Engineer: The target is D-alanyl-D-alanine dipeptidase from Acidithiobacillus thiooxidans: MLRVIKTNEFDVIIDLMYSKNTNVFGKALYPQFSECKLHTDAAICLQRASKLLKPLGLKIKIFDAYRPQSIQKQMWEMIPNGKYLADPKIGSNHSRGVALDISLIDANQCELSFGTAIDEMDVKSHHFNLEVDQESYHNRLTLLSIMVGAGFKYINNEWWHYELPNSKEYPLLDDSL

The starting minibinder is: PADEDKKDVLRKMLSALTPEEYEEFREMFYEYFGGRDPDDIDDMDDEDNDEFFELLIRFLLLLRAR

A model of the two together, with the target as the first chain:
């Protein structure tokens, strides 16, 4: 069951990148004011992550979460490349409601540096890449610590992506959700 | 996630620290856990693992402040 992620309830910032035209596809793929949603199990883990961050003065900034299968198909039709996107026939864990793309902001509302931008598909965006500056490297480790400590797992190629460890046990969800 | 997945991530994070950073973290860990070493990770339960992550987060923030 999908749950709407409200900023005040989860102590997060929501800035959905596919609601804007500045993403890699050059167009808004979500309607304006689309809601950020997660499966209930992922939402519980997100709350744990926010609790761990609170005494540190940090908040999660969410760029994507639940992604309808029709949107995944549109993305694939625009960039049919398995290095960048999951083939819709296989499905994305975002379409199971159990994955999210995130960064961190500090108490001054400033986004922490991570060395590459979200969706920058490059080897420098891989976890444990030593070519990024030391501040960005430590920020990646901080985010990794928080998210894994909260119950998520990372994927090697994307410092911003986190998902439930048992993601494949969750069904791909209908777009009507 | 499973205990082994959390421990595997902790091991990777520790190996990503420089030797100087690791030794500093080891002293902090020793004091926090009352004489334990991060190498004892296999003997730690879920509550210990959560405290391990919290301590490592605090350490990384100290490094960030430098």
């Amino acid at each position: 069951m999908l749950r709407v992620i409200k900023t005040n309830e989860f102590d997060v910032i929501i800035d959905l990148m596919y609601s804007k035209n500045t993403n890699v596809f050059g167009k808004a793929l979500y309607p304006q004011f689309s809601e950020c949603k997660l499966h209930t199990d992922a939402a519980i883990c997100l709350q744990r992550a926010s609790k761990l961050l609170k005494p540190l003065g940090l908040k999660i900034k969410i760029f994507d979460a639940y992604r309808p299968q029709s949107i995944q198909k549109q993305m694939w039709e625009m960039i049919p490349n398995g290095k960048y996107l999951a083939d819709p026939k296989i499905g994305s864990n975002h379409s199971r409601g159990v994955a999210l793309d995130i960064s961190l902001i500090d108490a001054n509302q400033c986004e922490l540096s991570f060395g590459t931008a979200i969706d920058e598909m490059d080897v420098k965006s891989h976890h444990f890449n030593l070519e990024v500056d030391q501040e960005s490297y430590h920020n990646r480790l901080t985010l990794l610590s928080i998210m894994v400590g909260a119950g998520f797992k990372y994927i090697n190629n994307e410092w911003w992506h986190y998902e439930l460890p048992n993601s494949k046990e969750y069904p791909l969800l209908d777009d009507s959700l | 996630p499973a205990d082994e997945d959390k421990k595997d991530v902790l091991r990777k994070m520790l190996s990503a620290l420089t030797p100087e950073e690791y030794e500093e973290f080891r002293e902090m860990f020793y004091e926090y856990f009352g004489g334990r070493d991060p190498d004892d990770i296999d003997d730690m339960d879920d509550e210990d693992n959560d405290e391990f992550f919290e301590l490592l987060i605090r350490f990384l923030l100290l490094l960030r402040a430098r």

Analyst: All structures and binding effects here are predicted, not measured.

Engineer: Is the design with binder mutations K6->S and L63->T predicted to bind better?

Analyst: No, predicted worse, so the start remains the running best. K6 only grazes target V148, while L63 rests against target H138. Shortening both may remove useful contact, but the new placement is too uncertain to tell.

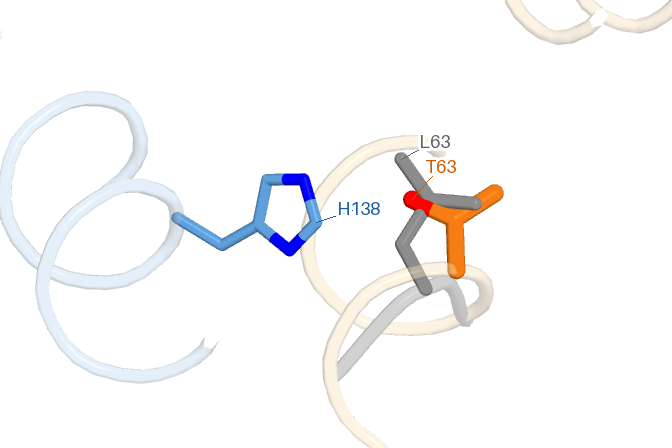
L63->T near target H138, overlaid on the earlier pose, with the old side chain gray, the new orange and target residues blue. Here and below, any dashes link polar atoms that lie close in one sampled model; the text goes by what most predictions agree on, which may be fewer bonds.

Engineer: Is predicted binding lower or higher after M13->W, F53->Y and R64->M?

Analyst: Much lower. M13 and F53 cover a largely nonpolar target patch including L141, L144 and V148, and R64 hydrogen-bonds to target N139. Methionine cannot replace that bond, and tryptophan may crowd the patch, though no reliable pose emerges.

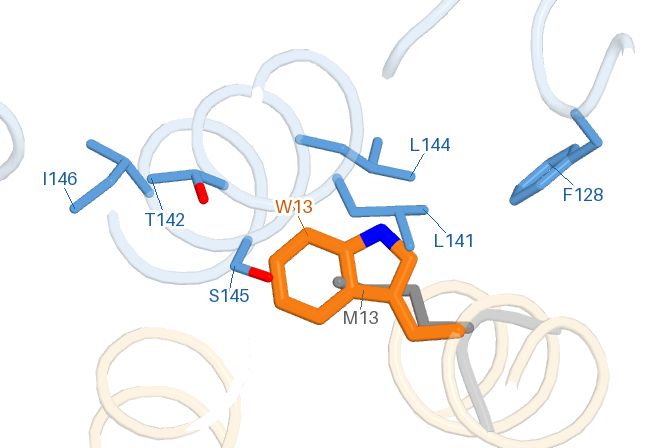
M13->W overlaid on the earlier pose, near target L141, L144 and S145.

Engineer: In the model, do A16->V and L56->F tighten or loosen the complex?

Analyst: They tighten it, giving a new running best. A16 touches target Y137, whereas valine reaches target F128, L130 and L141. The binder's F56 also meets L141, and its L60 gains target T142. Fuller hydrophobic packing probably helps, though neither mutation is isolated.

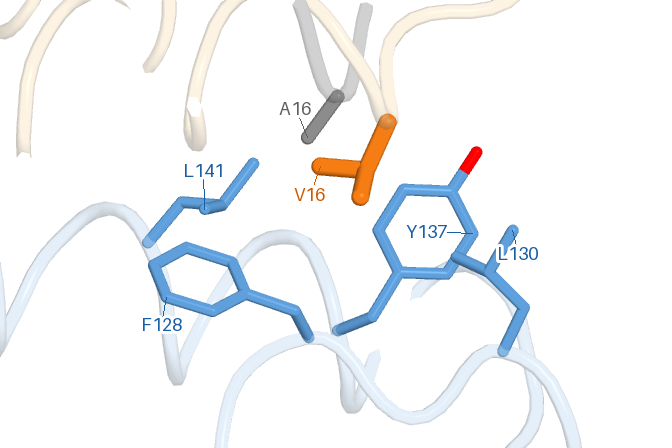
A16->V among target F128, L130, Y137 and L141.

Engineer: Are L17->I, I57->V and R64->H predicted to be harmful or helpful?

Analyst: Very harmful. L17 and R64 only brush the target in the running best, but I57 lies against target L56, S145 and I146. Valine might underfill that site; without a dependable pose, this remains a guess.

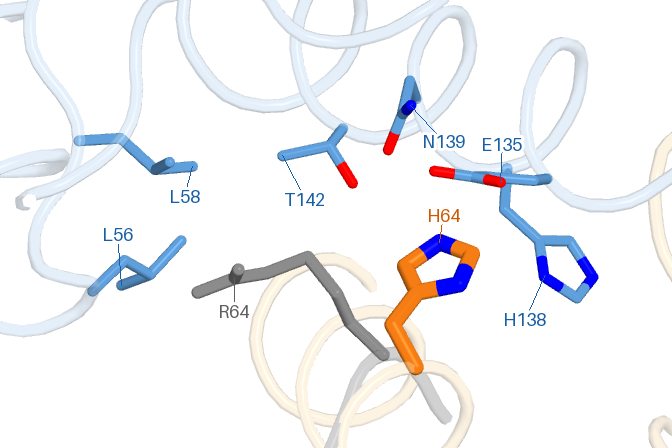
R64->H overlaid on the earlier pose, near target L56, L58 and N139.

Engineer: What happens to predicted binding with F53->Y, I57->T and R64->H?

Analyst: It probably deteriorates. Y53 and T57 hydrogen-bond to target S145, H64 meets target E135, and binder D3 gains a salt bridge to target K153. However, position 57 loses target L56, V9 loses target V148, and F56 loses target L141. The polar gains apparently cannot repay the lost packing.

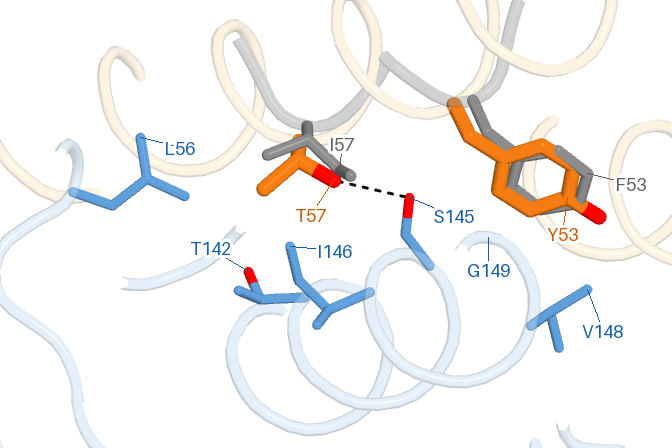
I57->T and F53->Y around target S145, I146 and V148.

Engineer: Is the F53->L, I57->K, L60->V design predicted to be the better binder?

Analyst: No, predicted worse. L53 and V60 keep their target partners with smaller side chains, but K57 loses target L56 and V9 loses target V148. Thinner packing and a charge beside target I146 could both cost.

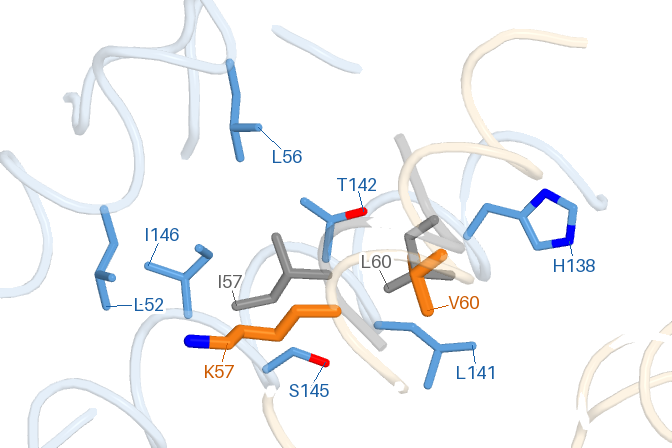
I57->K and L60->V near target L56, L141, T142 and I146.

Engineer: Is modelled binding lower or higher after E31->D and L61->S?

Analyst: Higher, and this becomes the running best. Position 31 has no lasting target contact either way, serine mostly gives up leucine's contact with target L56, and binder F56 loses target L141. The contacts do not explain the gain.

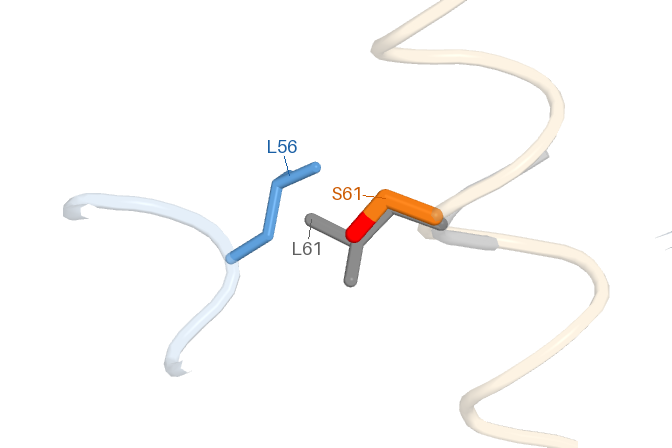
L61->S beside target L56.

Engineer: Do E21->Y and F56->W tighten or loosen the modelled complex?

Analyst: They loosen it greatly. E21 hydrogen-bonds to target Q134 and H138, while tyrosine merely leans on H138. W56 turns a faint contact with target S145 into a hydrogen bond, which apparently does not compensate.

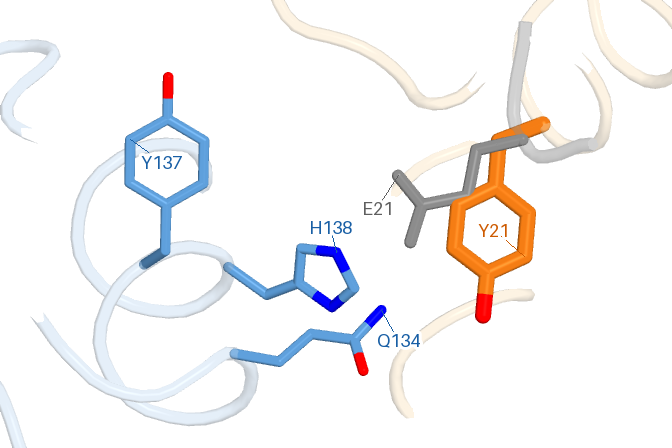
E21->Y near target Q134, Y137 and H138.

Engineer: Should we expect T18->H, F56->Y and R64->E to harm or help?

Analyst: To harm, substantially. Positions 18 and 56 stay marginal. R64 hydrogen-bonds to the backbone of target L56 and lies against target L58, but glutamate only skims target H138. It lacks arginine's reach and hydrogen-bond donors, which may explain the drop.

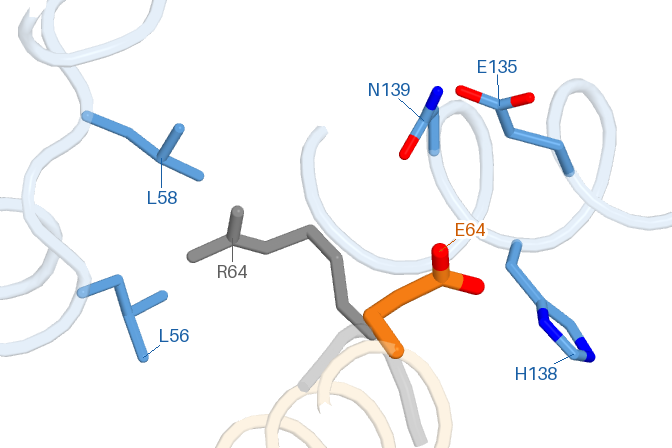
R64->E near target L56, L58 and H138.

Engineer: What happens to modelled binding with K12->F and R64->F?

Analyst: It probably deteriorates sharply. K12 lays its chain against target F128 and hydrogen-bonds to target Y154. Phenylalanine can supply neither that bond nor R64's, although the new pose is too uncertain to confirm a cause.

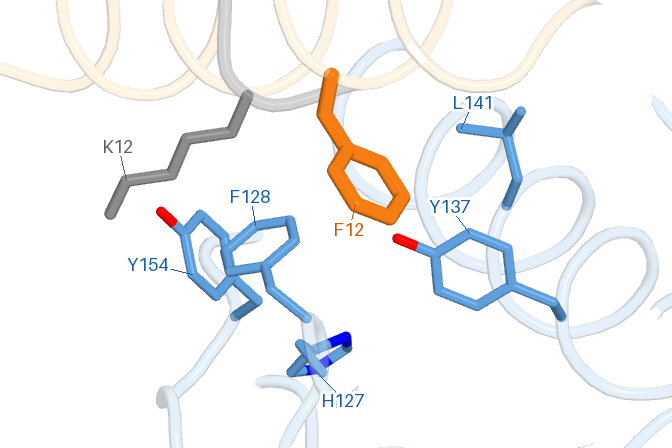
K12->F near target F128 and Y154.

Engineer: Is the M13->I, E21->R, L60->E design predicted to bind better?

Analyst: No, predicted far worse. I13 keeps target L144 but loses L141, and R21 keeps its bond to target H138 but loses Q134. E60 trades packing against target L141 and T142 for hydrogen bonds to H138 and T142. Partly burying that charge may be costly.

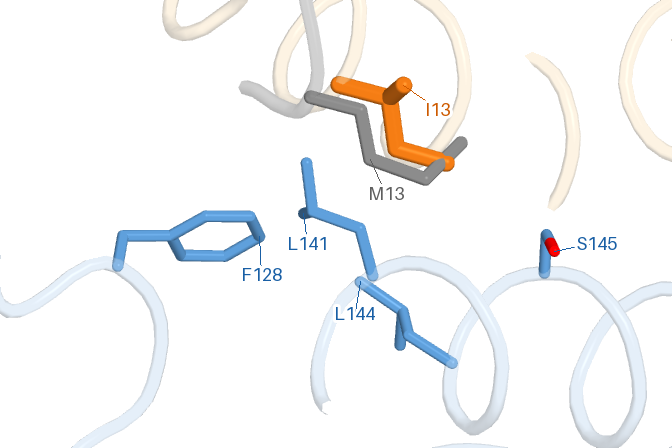
M13->I near target L141, L144 and S145.

Engineer: Is expected binding lower or higher after K12->I and F56->Y?

Analyst: Much lower. Isoleucine still touches target F128 but loses the Y154 hydrogen bond, while binder M13 loses target L141 and V16 loses F128. Lysine's polar tip seems useful, but the barely engaged Y56 appears in an earlier large drop too, so it may contribute.

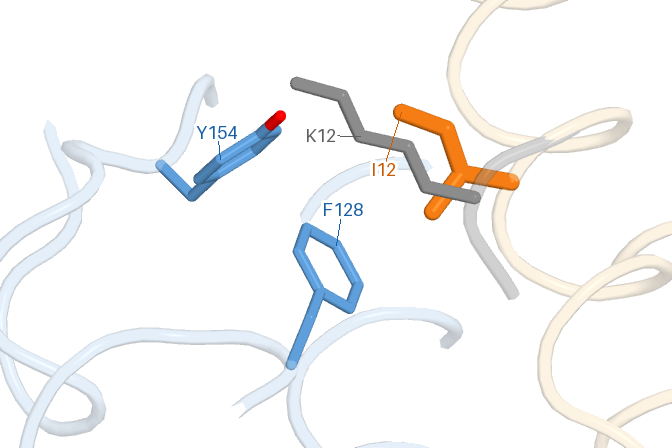
K12->I beside target F128 and Y154.

Engineer: In the model, do V16->K and F53->I tighten or loosen the complex?

Analyst: They loosen it considerably. K16 loses target L141 and brings charge to target F128 and L130. I53 reaches target G149 but gives up phenylalanine's hold on S145 and V148. Both plausibly erode hydrophobic packing.

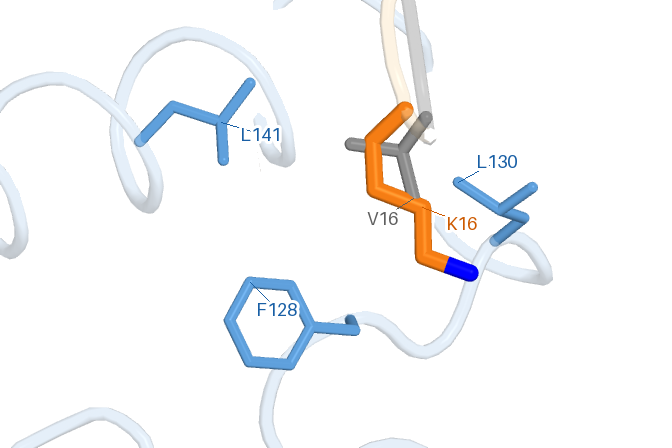
V16->K among target F128, L130 and L141.

Engineer: Are D5->M, M13->I and D50->N predicted to be harmful or helpful?

Analyst: Helpful, making a new running best. M5 rests against target K153, where aspartate has no steady contact, and N50 grazes target G149. I13 again loses target L141, but binder F53, E54 and F56 gain target G149, L52 and L141, respectively. Broader packing may be responsible. M13->I now appears in both a predicted gain and a loss, so its own effect is unclear.

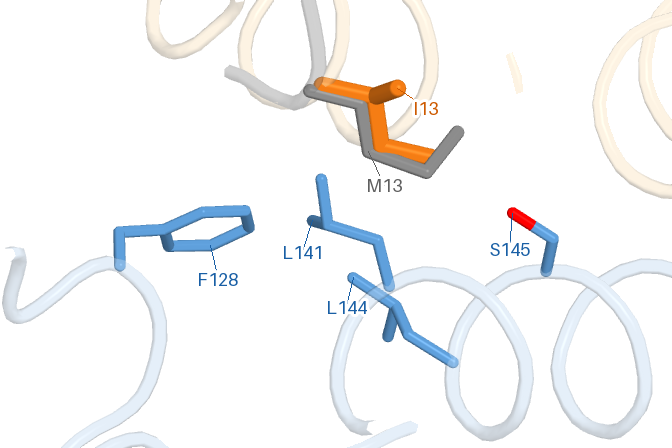
M13->I beside target F128, L141 and L144.

Engineer: What is predicted for binding with M5->R, V16->G and E21->F?

Analyst: It probably deteriorates badly. R5 shifts from target K153 to P165, and glycine gives up valine's packing against target F128, L130 and L141. F21 touches target Q134 and H138 but cannot hydrogen-bond to them. Any of these could matter.

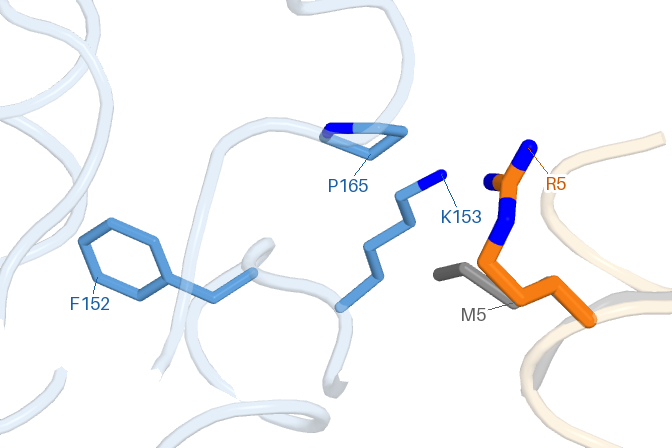
M5->R near target F152, K153 and P165.

Engineer: Is the A2->I, L10->V, Y30->D design predicted to be the better binder?

Analyst: No, predicted far worse. I2 only brushes target G151, and positions 10 and 30 have no steady target contact before or after. Yet binder V16 and F56 lose target L141, and E54 loses target L52, despite gains elsewhere. Shrinking L10 and Y30 may disturb the binder's own helix packing.

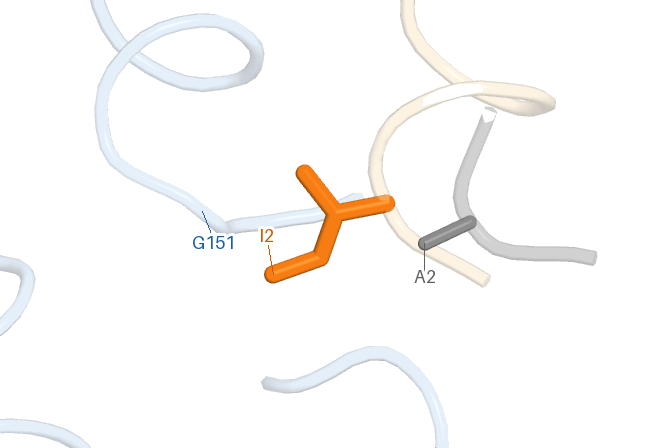
A2->I near target G151.

Engineer: Is predicted binding lower or higher after A2->I, E54->R and L60->F?

Analyst: Higher, so this becomes the running best. I2 makes no lasting contact, and R54 touches target L52 as glutamate does. F60 keeps target H138 and L141 but loses T142, while binder I13 regains L141 and F56 loses it. The ring may fit that surface better, but the contacts do not settle it.

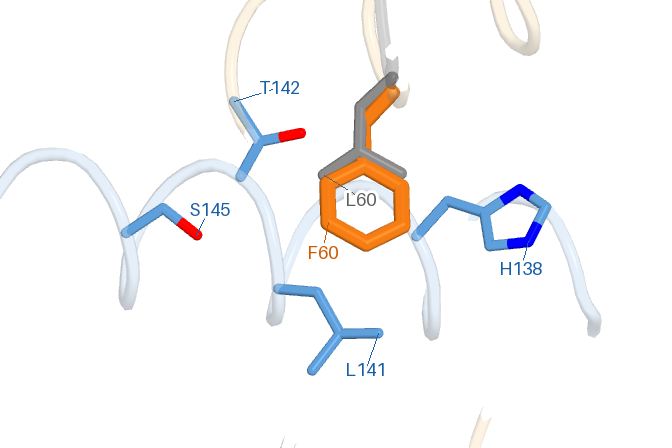
L60->F near target H138, L141 and T142.

Engineer: Do K6->R, V9->R and E21->Q tighten or loosen the modelled complex?

Analyst: They loosen it greatly, and the binder sits differently. R9 leaves valine's target partners L144, V148 and Y154 to hydrogen-bond with N139 and T142. R6 moves from the fringe of target V148 to Q134 and H138, and Q21 loses steady contact. A long, charged side chain probably cannot occupy valine's nonpolar site.

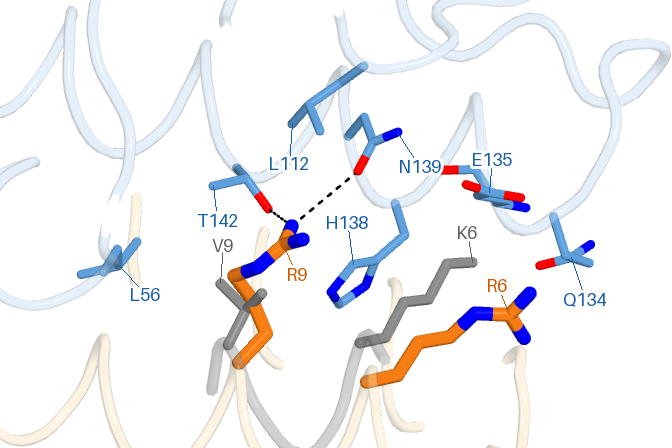
V9->R and K6->R near target Q134, H138, N139 and T142, with the old binder overlaid on the new pose.

Engineer: Which design is best overall?

Analyst: The one carrying A2->I, D5->M, M13->I, A16->V, E31->D, D50->N, E54->R, L56->F, L60->F and L61->S. It is predicted to bind far better than the start, with a confidently modelled interface: PIDEMKKDVLRKILSVLTPEEYEEFREMFYDYFGGRDPDDIDDMDDEDNNEFFRLFIRFFSLLRAR

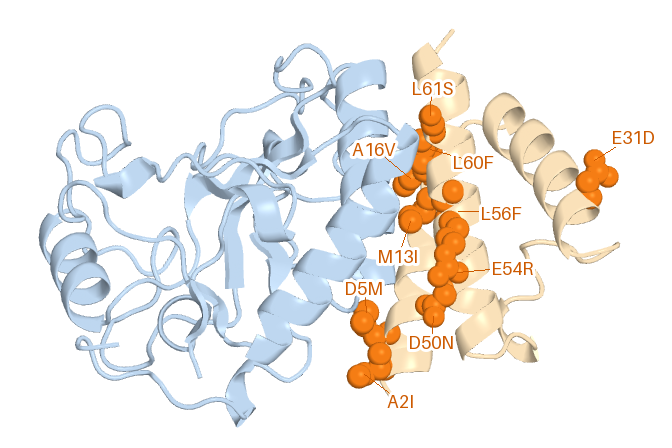
The final complex, with the target pale blue, the binder pale orange and side chains that differ from the start as orange spheres.

Engineer: What does this target want from a binder?

Analyst: The predictions favor hydrophobic side chains over the target's L141 to G149 helical stretch and nearby F128 and L130. The binder's first helix supplies compact V9, I13 and V16, with M5 reaching target V148 and K153. Its third supplies aromatic F53 and F60, with I57 bridging target L56 and I146.

Around that core, they favor long polar side chains that hydrogen-bond: K12 to target Y154, E21 to target Q134 and H138, and R64, which in the final model reaches target N139 and T142.

They disfavor replacing those three, putting charge at binder positions 9, 16, 57 or 60, trading core packing for hydrogen bonds, and shrinking L10 and Y30 together. Because the mutations come in groups, each single-position preference remains an inference.